# A nanobody against an archaeal Fe-S cluster protein

The starting design is a nanobody (VHH) that sits across helices and loops of an Fe-S cluster protein from Archaea. All structures and binding outcomes described here are computed predictions, and none has been measured in an experiment.

Target: MTNTLYRENIMEHYRNPRNYGKLENPDLEYLGENLSCGDSLRFTLKMKKEKLDEIRFTGEACAISKAAASMLSEKILGIFIEDIMKIRKDDILKMLNIEIGPVRMKCALLPLESIQTAIRGKNDKSA

Starting design: DVQLQASGGGSVQAGGSLRLSCVASQNIAGIAVLGWYRQVPGSQRERVALILFSNTYYAGSVEGRFTISRDNAKNSIYLQMNNLKPEDSAVYYCRATLKRIYWGQGTQVTVSS

Predicted starting complex, target first:
Amino acid sequence: MTNTLYRENIMEHYRNPRNYGKLENPDLEYLGENLSCGDSLRFTLKMKKEKLDEIRFTGEACAISKAAASMLSEKILGIFIEDIMKIRKDDILKMLNIEIGPVRMKCALLPLESIQTAIRGKNDKSA
Amino acid sequence: DVQLQASGGGSVQAGGSLRLSCVASQNIAGIAVLGWYRQVPGSQRERVALILFSNTYYAGSVEGRFTISRDNAKNSIYLQMNNLKPEDSAVYYCRATLKRIYWGQGTQVTVSS
């Protein structure tokens, strides 16, 4: 896929985000914020038998942040919560597959960090 | 819906090798989560190998002996199994997660001492 096609895919996800919205009765909820650029994304998650059953997100964010949220949310549906915690920052950058400078790095990683933080908060409360 | 067709099982003596294959009904290039599981009668399925995005993970009992891989051009997932032991005998299932979990039908591996 060429660099142009990756940028077009990002813009497609920005304009048509998958799993956009808010779950009415979520198991987990987290507001992720990138104070450097003002991005704000809220994630709501529902789990079933230790797997991610449903996820939704809303918010005001740049195209990279929203596209990363859209793409990541699709790819993690149905996987074990334990495996979501294994996803690395490099996996997100490869998923977007465009050149991302230091400022845009936080935008790209906000969804992964927010989802993992929400999950980590569940474990803390359970303990 | 994704259909998965597993093959490559069979009987082999301990120390031998087998290569399992799993062919998907659709393009797997966009699937981030692929795996191999195994089950002996009376037990739950256990995970043997996982592809998660660009990284691979293995159960401790098979690490160093088994290798999971994918070939996106052939829509296929493989499990290379070397230095097989009798305790590796099981039905092996491939799995793909794309919004839902999809399982192959299983392929029997039997390792004799």
């Amino acid at each position: 896929m060429t660099n142009t096609l990756y940028r077009e895919n990002i813009m497609e996800h920005y304009r048509n985000p998958r799993n956009y919205g808010k779950l009415e009765n979520p198991d987990l909820e987290y507001l992720g914020e990138n104070l450097s650029c003002g991005d704000s994304l809220r994630f709501t998650l529902k789990m079933k038998k230790e797997k991610l059953d449903e996820i939704r997100f809303t918010g005001e964010a740049c195209a990279i942040s929203k596209a990363a949220a859209s793409m990541l949310s699709e790819k993690i549906l149905g996987i074990f919560i334990e495996d979501i915690m294994k996803i690395r920052k490099d996996d997100i950058l490869k998923m977007l597959n465009i050149e991302i400078g230091p400022v845009r790095m936080k935008c790209a990683l906000l969804p992964l960090e927010s989802i993992q933080t929400a999950i980590r908060g569940k474990n803390d409360k359970s303990a | 819906d994704v259909q998965l067709q597993a093959s490559g099982g069979g009987s082999v003596q301990a120390g031998g090798s087998l290569r399992l294959s799993c062919v998907a009904s659709q393009n797997i290039a966009g699937i981030a989560v692929l795996g191999w599981y195994r089950q002996v009668p009376g037990s739950q399925r256990e995970r043997v190998a996982l592809i998660l995005f660009s990284n691979t993970y293995y159960a401790g009992s098979v690490e160093g002996r088994f290798t999971i891989s994918r070939d996106n051009a052939k829509n296929s997932i493989y499990l290379q199994m070397n230095n097989l032991k009798p305790e590796d005998s099981a039905v092996y299932y491939c799995r793909a997660t794309l919004k839902r979990i999809y399982w192959g039908q299983g392929t029997q591996v039997t390792v004799s001492s």

Residues are numbered sequentially along each chain, not by an antibody scheme. In the binder's CDR2, Phe53 lies against target Lys75, Ile87 and Asp91, and Leu52 against target Asp83, Lys86 and Ile87. Binder Ser54 hydrogen-bonds to target Asp91, and binder Tyr57 rests on target Lys86. CDR1 meets target Lys75 and Ile79, framework Arg47 forms a salt bridge with target Asp83, and CDR3 reaches target Lys51, Glu74, Gly78 and Ile79.

Every change is in the binder. Each mutant is made from, and compared with, the best design so far, called the reference.

## CDR3 beside target Lys51

Ile101→Glu increases predicted affinity. The isoleucine rests against target Lys51, whereas glutamate forms a salt bridge with it, and binder Phe53 gains a contact with target Ile76. The benefit may come from pairing the charges, or from removing a bulky hydrophobic group beside a lysine. This mutant becomes the reference.

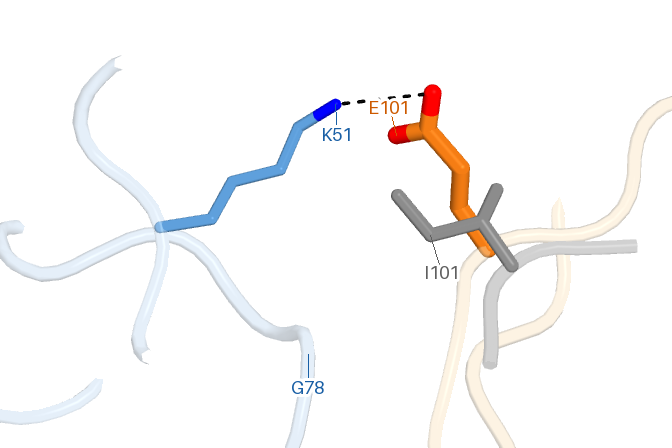
Ile101→Glu beside target Lys51 and Gly78, with the old side chain in gray, the new one in orange and target residues in blue. Here and below, any dashes link polar atoms that lie close in one sampled model; the text counts only contacts that most of the models share.

## CDR2 and the surface around target Ile87 and Asp91

Ser54→Asp + Tyr57→Val brings a large predicted loss. Aspartate forms a salt bridge with target Lys94 but gives up the serine's hydrogen bonds to target Asp91, whose negative charge may repel it. Valine contacts target Lys86, which the reference tyrosine only grazes. The effects of the two changes cannot be separated.

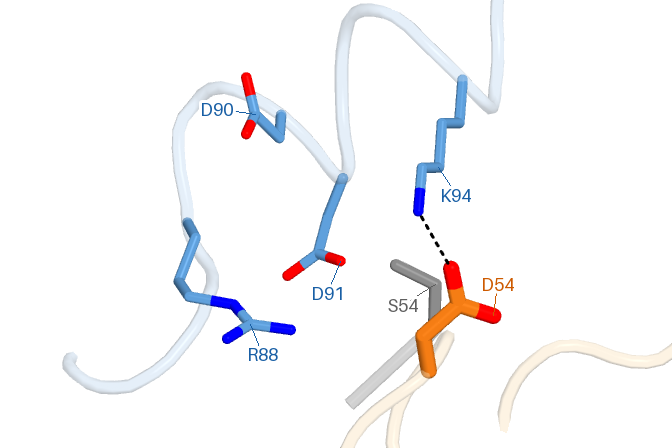
Ser54→Asp among target Arg88, Asp90, Asp91 and Lys94.

With Phe53→Pro + Tyr57→Trp, predicted affinity decreases sharply. The mutant cannot be placed reliably on the target, so its contacts are unknown. Proline removes the aromatic ring that lies against target Lys75, Ile76, Ile87 and Asp91 and may also distort the loop, though the tryptophan could contribute.

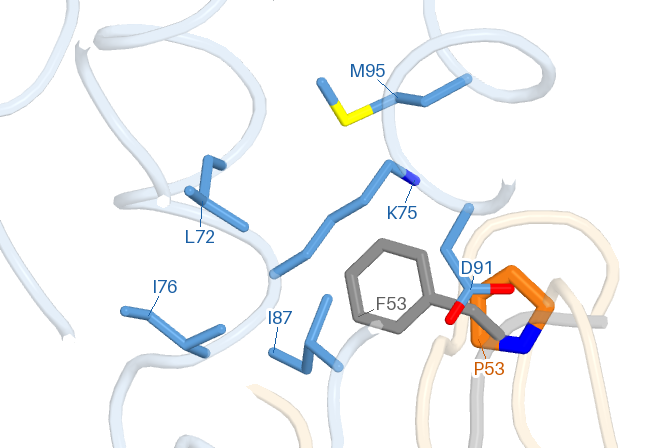
Phe53→Pro laid onto the reference pose, near target Lys75, Ile76, Ile87 and Asp91.

Tyr57→Pro gives a large predicted loss. Proline touches target Lys86 more fully than the tyrosine does, but binder Leu52 leaves that lysine, binder Phe53 leaves target Ile76, and binder Gly30 loses its backbone hydrogen bond to target Lys75. Such scattered effects suggest that a constrained backbone shifts how the whole binder sits.

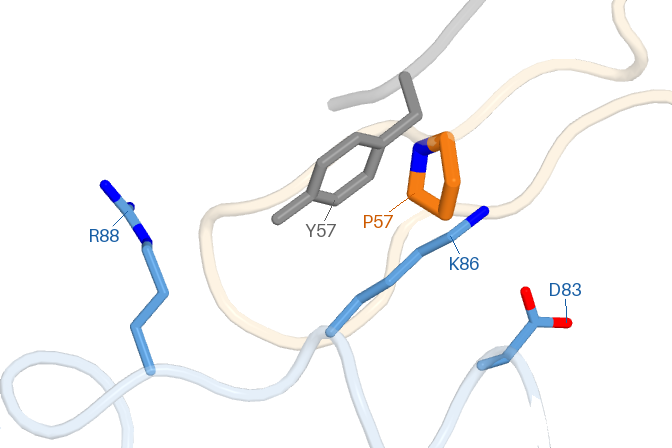
Tyr57→Pro with target Asp83, Lys86 and Arg88.

Phe53→Tyr decreases predicted affinity steeply. Although only a hydroxyl is added, no dependable bound arrangement emerges. The phenylalanine ring lies against target Ile76 and Ile87, where a polar tip plausibly finds neither room nor a hydrogen-bond partner to replace water.

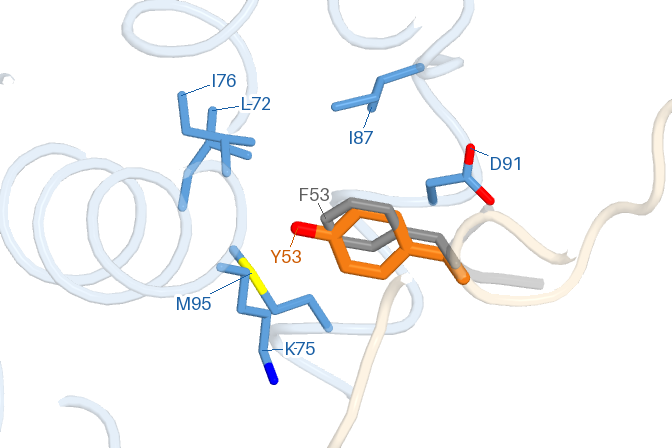
Phe53→Tyr among target Leu72, Lys75, Ile76, Ile87, Asp91 and Met95.

The result of Ser54→Tyr + Tyr57→Trp is a predicted loss. The new tyrosine keeps the backbone hydrogen bond to target Asp91 and trades the serine's side-chain bond for contact with target Asp91, Lys94 and Met95. Tryptophan leans on target Lys86. Meanwhile binder Gly30 and Ala32 both let go of target Lys75, so the added bulk may be accommodated at the expense of CDR1.

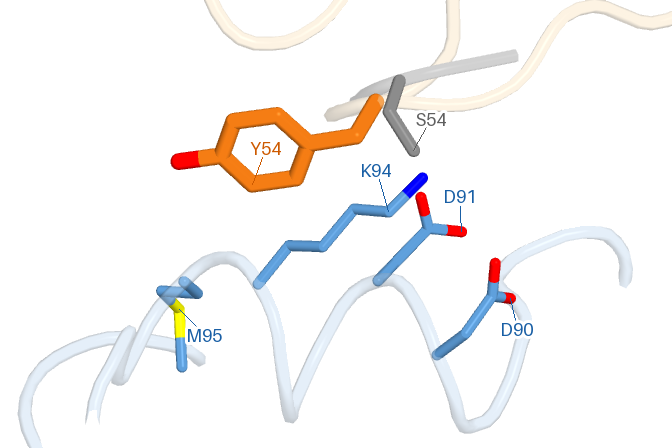
Ser54→Tyr beside target Asp90, Asp91, Lys94 and Met95.

For Phe53→Leu, the predicted loss is large. Leucine still meets target Lys75, Ile87 and Asp91 but falls short of target Ile76, and the bond from binder Gly30 to target Lys75 disappears. Hydrophobicity alone seems insufficient here without the reach and flat shape of the ring.

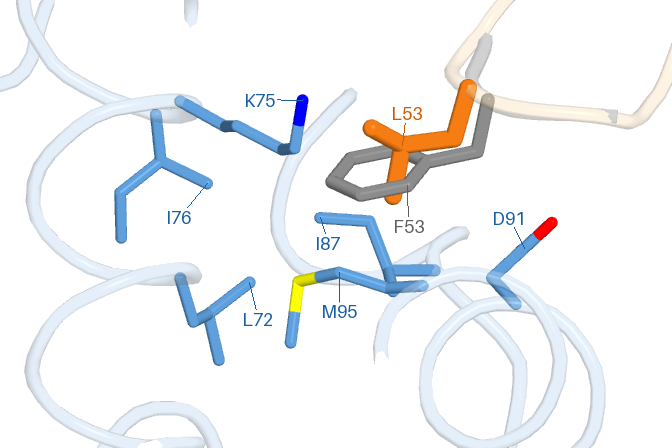
Phe53→Leu with target Lys75, Ile76, Ile87 and Asp91.

Predicted affinity decreases with Ser54→Lys. The hydrogen bonds from this position to target Asp91 vanish, as does the one from binder Asn55 to target Arg88. Despite the acidic residues nearby, the lysine forms no salt bridge and lies against target Lys94, probably a poor exchange for those bonds.

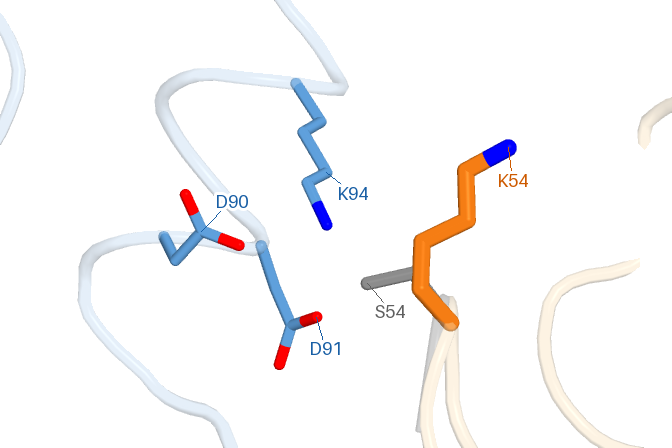
Ser54→Lys near target Asp90, Asp91 and Lys94.

Leu52→Phe + Asn55→Lys causes a large predicted loss. In the reference, the leucine fits against target Lys86 and Ile87, and the asparagine hydrogen-bonds to target Arg88 and Asp91. The mutant's placement is too uncertain to interpret. Crowding by the ring and repulsion between the new lysine and target Arg88 are both possible.

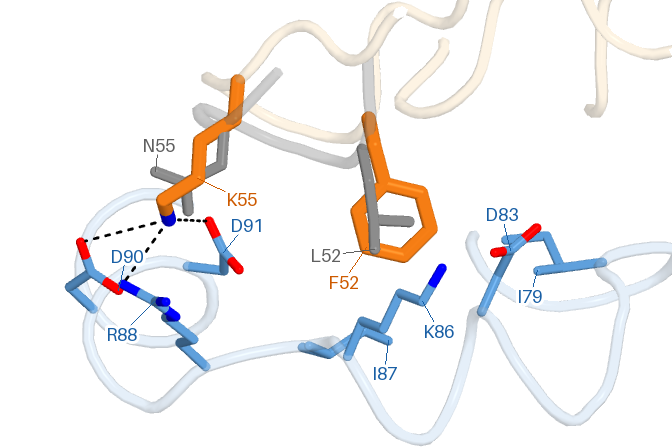
Leu52→Phe + Asn55→Lys with target Asp83, Lys86, Ile87, Arg88 and Asp91.

## The flanks at target Lys51 and Asp83

Glu101→Tyr greatly decreases predicted affinity. Tyrosine lies against target Lys51 and Gly78 and hydrogen-bonds to the glycine backbone, while the salt bridge is gone. The new contacts apparently fail to offset the bulk of the ring or the missing charge.

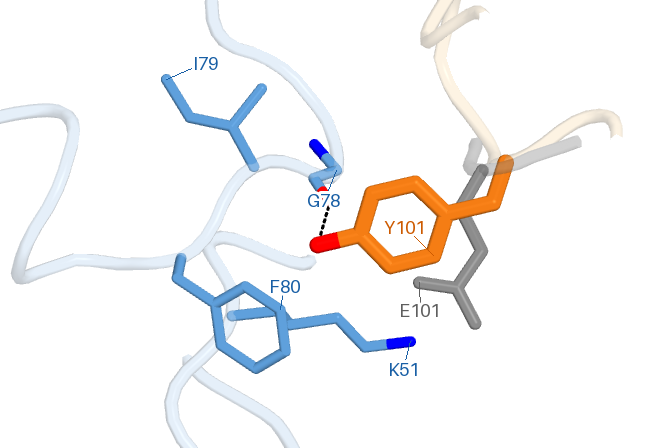
Glu101→Tyr beside target Lys51, Gly78, Ile79 and Phe80.

Leu50→Asp leads to a large predicted loss. This CDR2 leucine only brushes target Asp83, but its replacement puts a negative charge close to that carboxylate. Repulsion probably displaces the loop, since binder Phe53 loses target Ile76 and binder Ser54 and Asn55 each lose a hydrogen bond to target Asp91. Even a marginal contact can restrict which side chains fit.

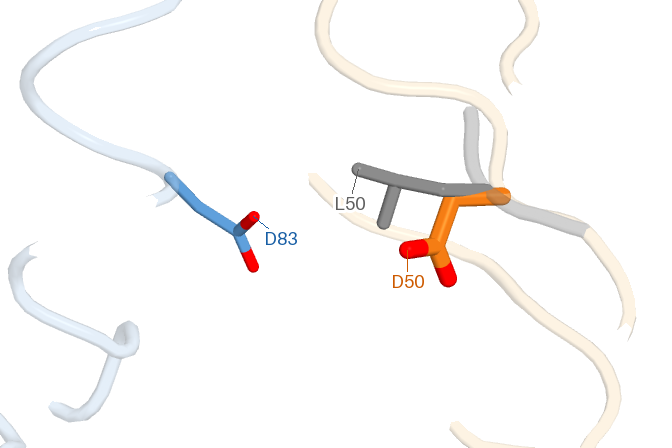
Leu50→Asp next to target Asp83.

## CDR2 along target Arg88 to Lys94, and CDR3 at target Ile79

Asn55→His yields a predicted gain. Asparagine hydrogen-bonds to target Arg88 and Asp91, whereas histidine lies against the arginine and bonds to both target Asp90 and Asp91. Binder Tyr57 also gains hydrogen bonds to target Arg88 and the backbone of target Lys86. Imidazole offers a flat face as well as polar nitrogens, which may suit this charged patch. The change is carried forward.

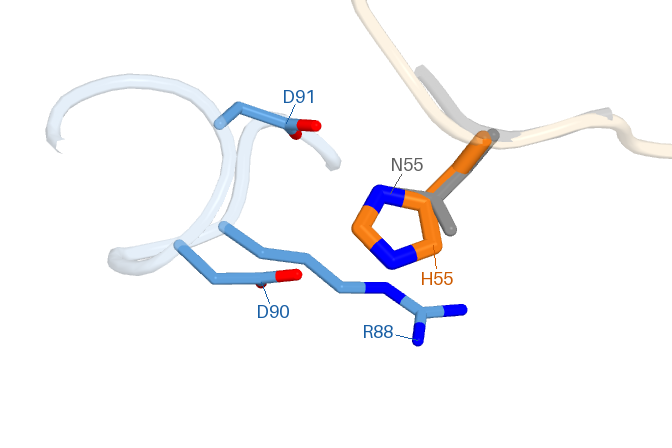
Asn55→His among target Arg88, Asp90 and Asp91.

With Ser54→Ile + Thr97→Val, predicted affinity increases. Isoleucine retains the backbone hydrogen bond to target Asp91 and replaces the hydroxyl's bond with packing along target Asp90, Asp91 and Lys94, whose side chains offer carbon surface as well as charge. In CDR3, valine covers target Gly78 and Ile79 as threonine does, but with a methyl in place of a hydroxyl. Either change may be responsible, and both enter the reference.

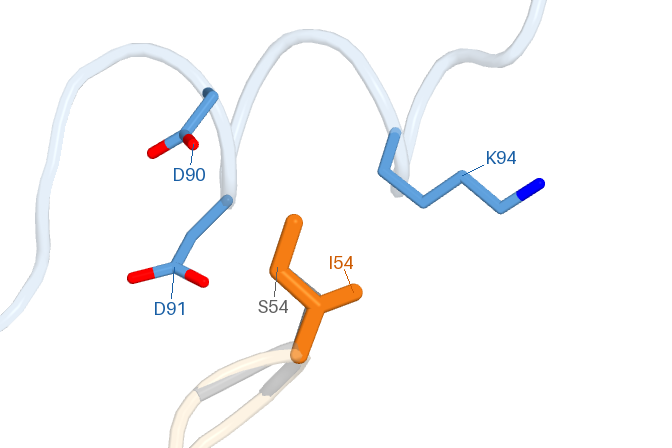
Ser54→Ile beside target Asp90, Asp91 and Lys94.

## The hydrophobic surface at target Ile76 and Ile87

Leu52→Arg decreases predicted affinity sharply. No trustworthy complex is available to explain the result. The leucine sits on target Lys86 and Ile87, however, and a long cationic side chain is likely to fit poorly between a like charge and a hydrophobic group.

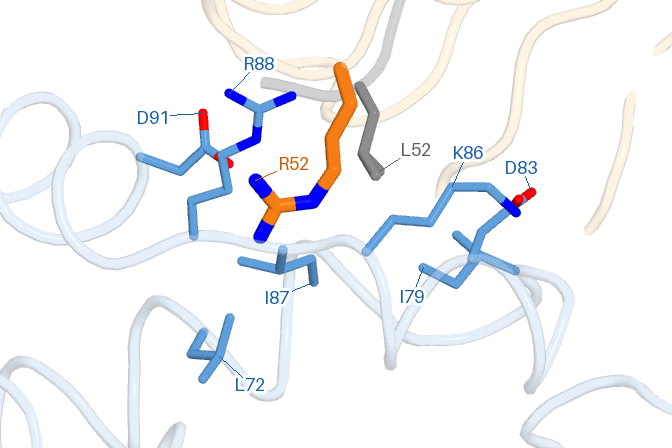
Leu52→Arg laid onto the reference pose, near target Ile79, Asp83, Lys86 and Ile87.

Phe53→Trp produces a predicted loss. The larger ring reaches target Leu72, Ile92 and Met95 but no longer touches target Ile76, and binder Gly30 and Ala32 lose their hold on target Lys75. Indole appears to fit only by altering how the binder sits, so its wider contact brings no advantage.

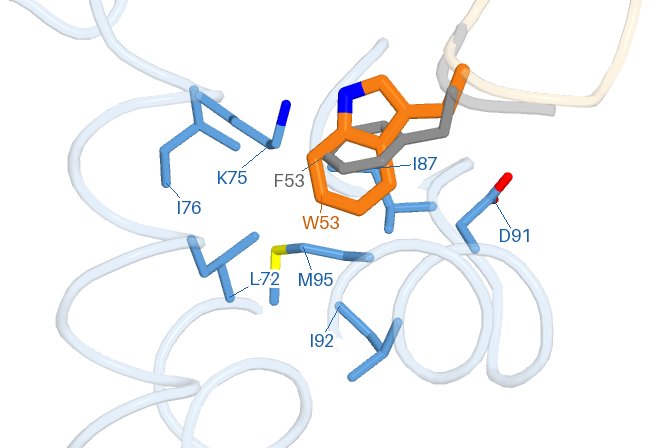
Phe53→Trp among target Leu72, Lys75, Ile76, Ile87, Ile92 and Met95.

For Phe53→His + Tyr57→Gln, predicted affinity decreases greatly. The mutant has no well-defined position on the target. Histidine puts a smaller, polar ring where phenylalanine meets target Ile76 and Ile87, and glutamine replaces a tyrosine that now hydrogen-bonds to target Lys86 and Arg88. Both changes could be costly.

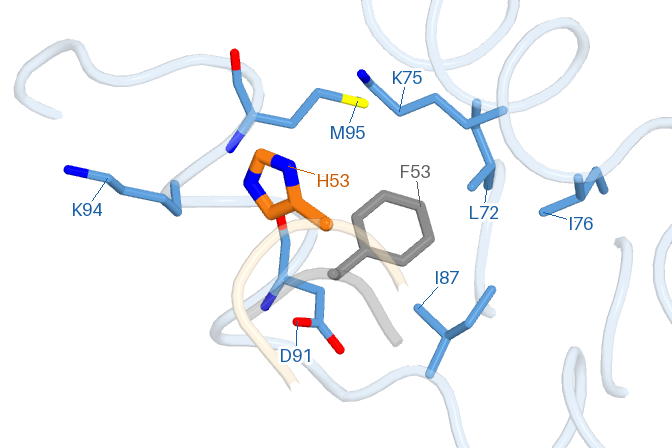
Phe53→His with target Lys75, Ile76, Ile87 and Asp91.

## CDR3 between target Lys51 and Phe80

Glu101→Pro leaves predicted affinity essentially unchanged, and the reference keeps its glutamate. Proline makes only glancing contact with target Lys51 and Gly78 and cannot form the salt bridge. That bridge therefore seems dispensable in this background, and the earlier gain from glutamate may owe something to removing isoleucine.

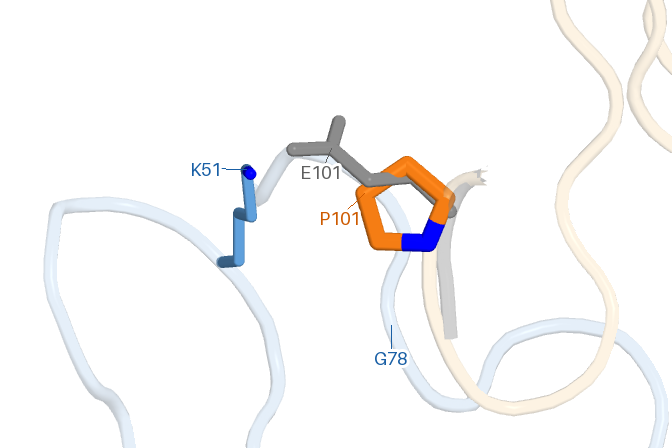
Glu101→Pro beside target Lys51 and Gly78.

Glu101→Tyr, made in the present reference, again gives a large predicted loss. In place of the salt bridge, the ring spreads over target Lys51, Gly78, Ile79 and Phe80 and hydrogen-bonds to the target backbone, while binder Arg95 loses contact with target Phe80. Since proline is tolerated without a charge, bulk is the likelier cause, although the contacts do not settle this.

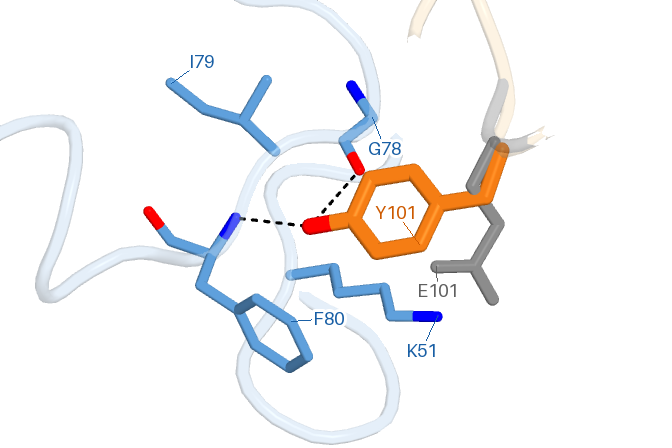
Glu101→Tyr with target Lys51, Gly78, Ile79 and Phe80.

## CDR2 against the helix at target Lys94

Ile54→Phe makes no appreciable difference to predicted affinity, so isoleucine stays. Phenylalanine preserves the backbone hydrogen bond to target Asp91 and the packing against target Asp91 and Lys94, exchanging target Asp90 for Met95. The position seems to accept hydrophobic side chains of different shapes.

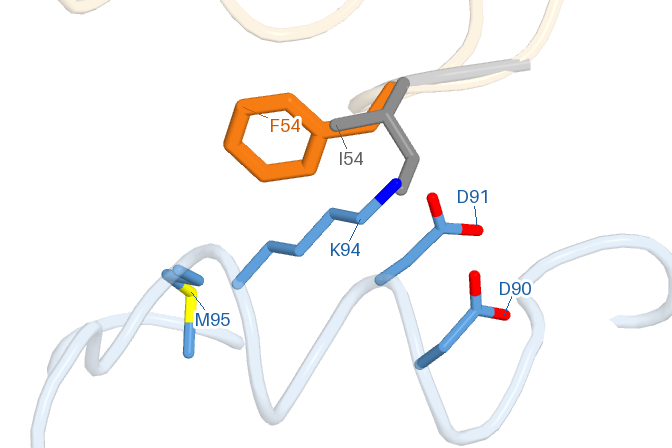
Ile54→Phe near target Asp90, Asp91, Lys94 and Met95.

## The interface as a whole

The best design carries Ser54→Ile + Asn55→His + Thr97→Val + Ile101→Glu. It shows a large predicted gain over the starting design, and its interface is modelled with confidence.

Final design: DVQLQASGGGSVQAGGSLRLSCVASQNIAGIAVLGWYRQVPGSQRERVALILFIHTYYAGSVEGRFTISRDNAKNSIYLQMNNLKPEDSAVYYCRAVLKREYWGQGTQVTVSS

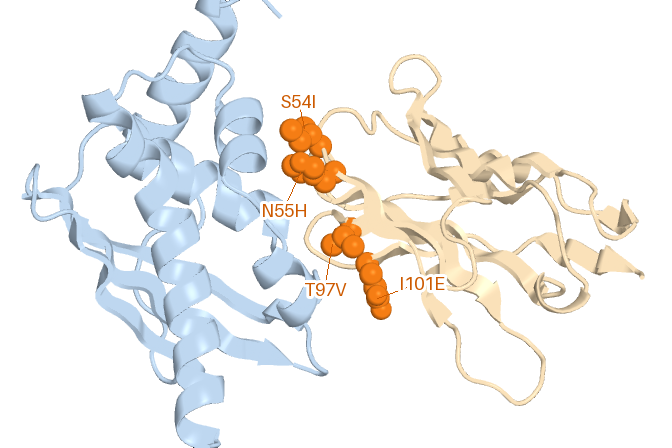
The final complex, with the target in pale blue, the binder in pale orange and side chains that differ from the start as orange spheres.

The predictions favor a binder built around CDR2, with Phe53 against target Ile76 and Ile87 and Leu52 against target Lys86 and Ile87. Every replacement tried for that phenylalanine, whether smaller, larger or more polar, comes with lower predicted affinity. At binder position 54, the favored designs combine isoleucine or phenylalanine with a backbone hydrogen bond to target Asp91. Binder His55 and Tyr57 supply polar rings for the stretch from target Lys86 to Asp91.

Around this center, the predictions favor keeping CDR1 on target Lys75. Valine at binder position 97 is compatible with target Gly78 and Ile79, though its own contribution is unknown. Binder position 101 accepts glutamate or proline.

The changes to avoid in the binder are aspartate at 50, arginine at 52, lysine at 54, proline at 57 and tyrosine at 101. Several mutants add contacts yet lose predicted affinity, so a new contact is best judged together with what it displaces.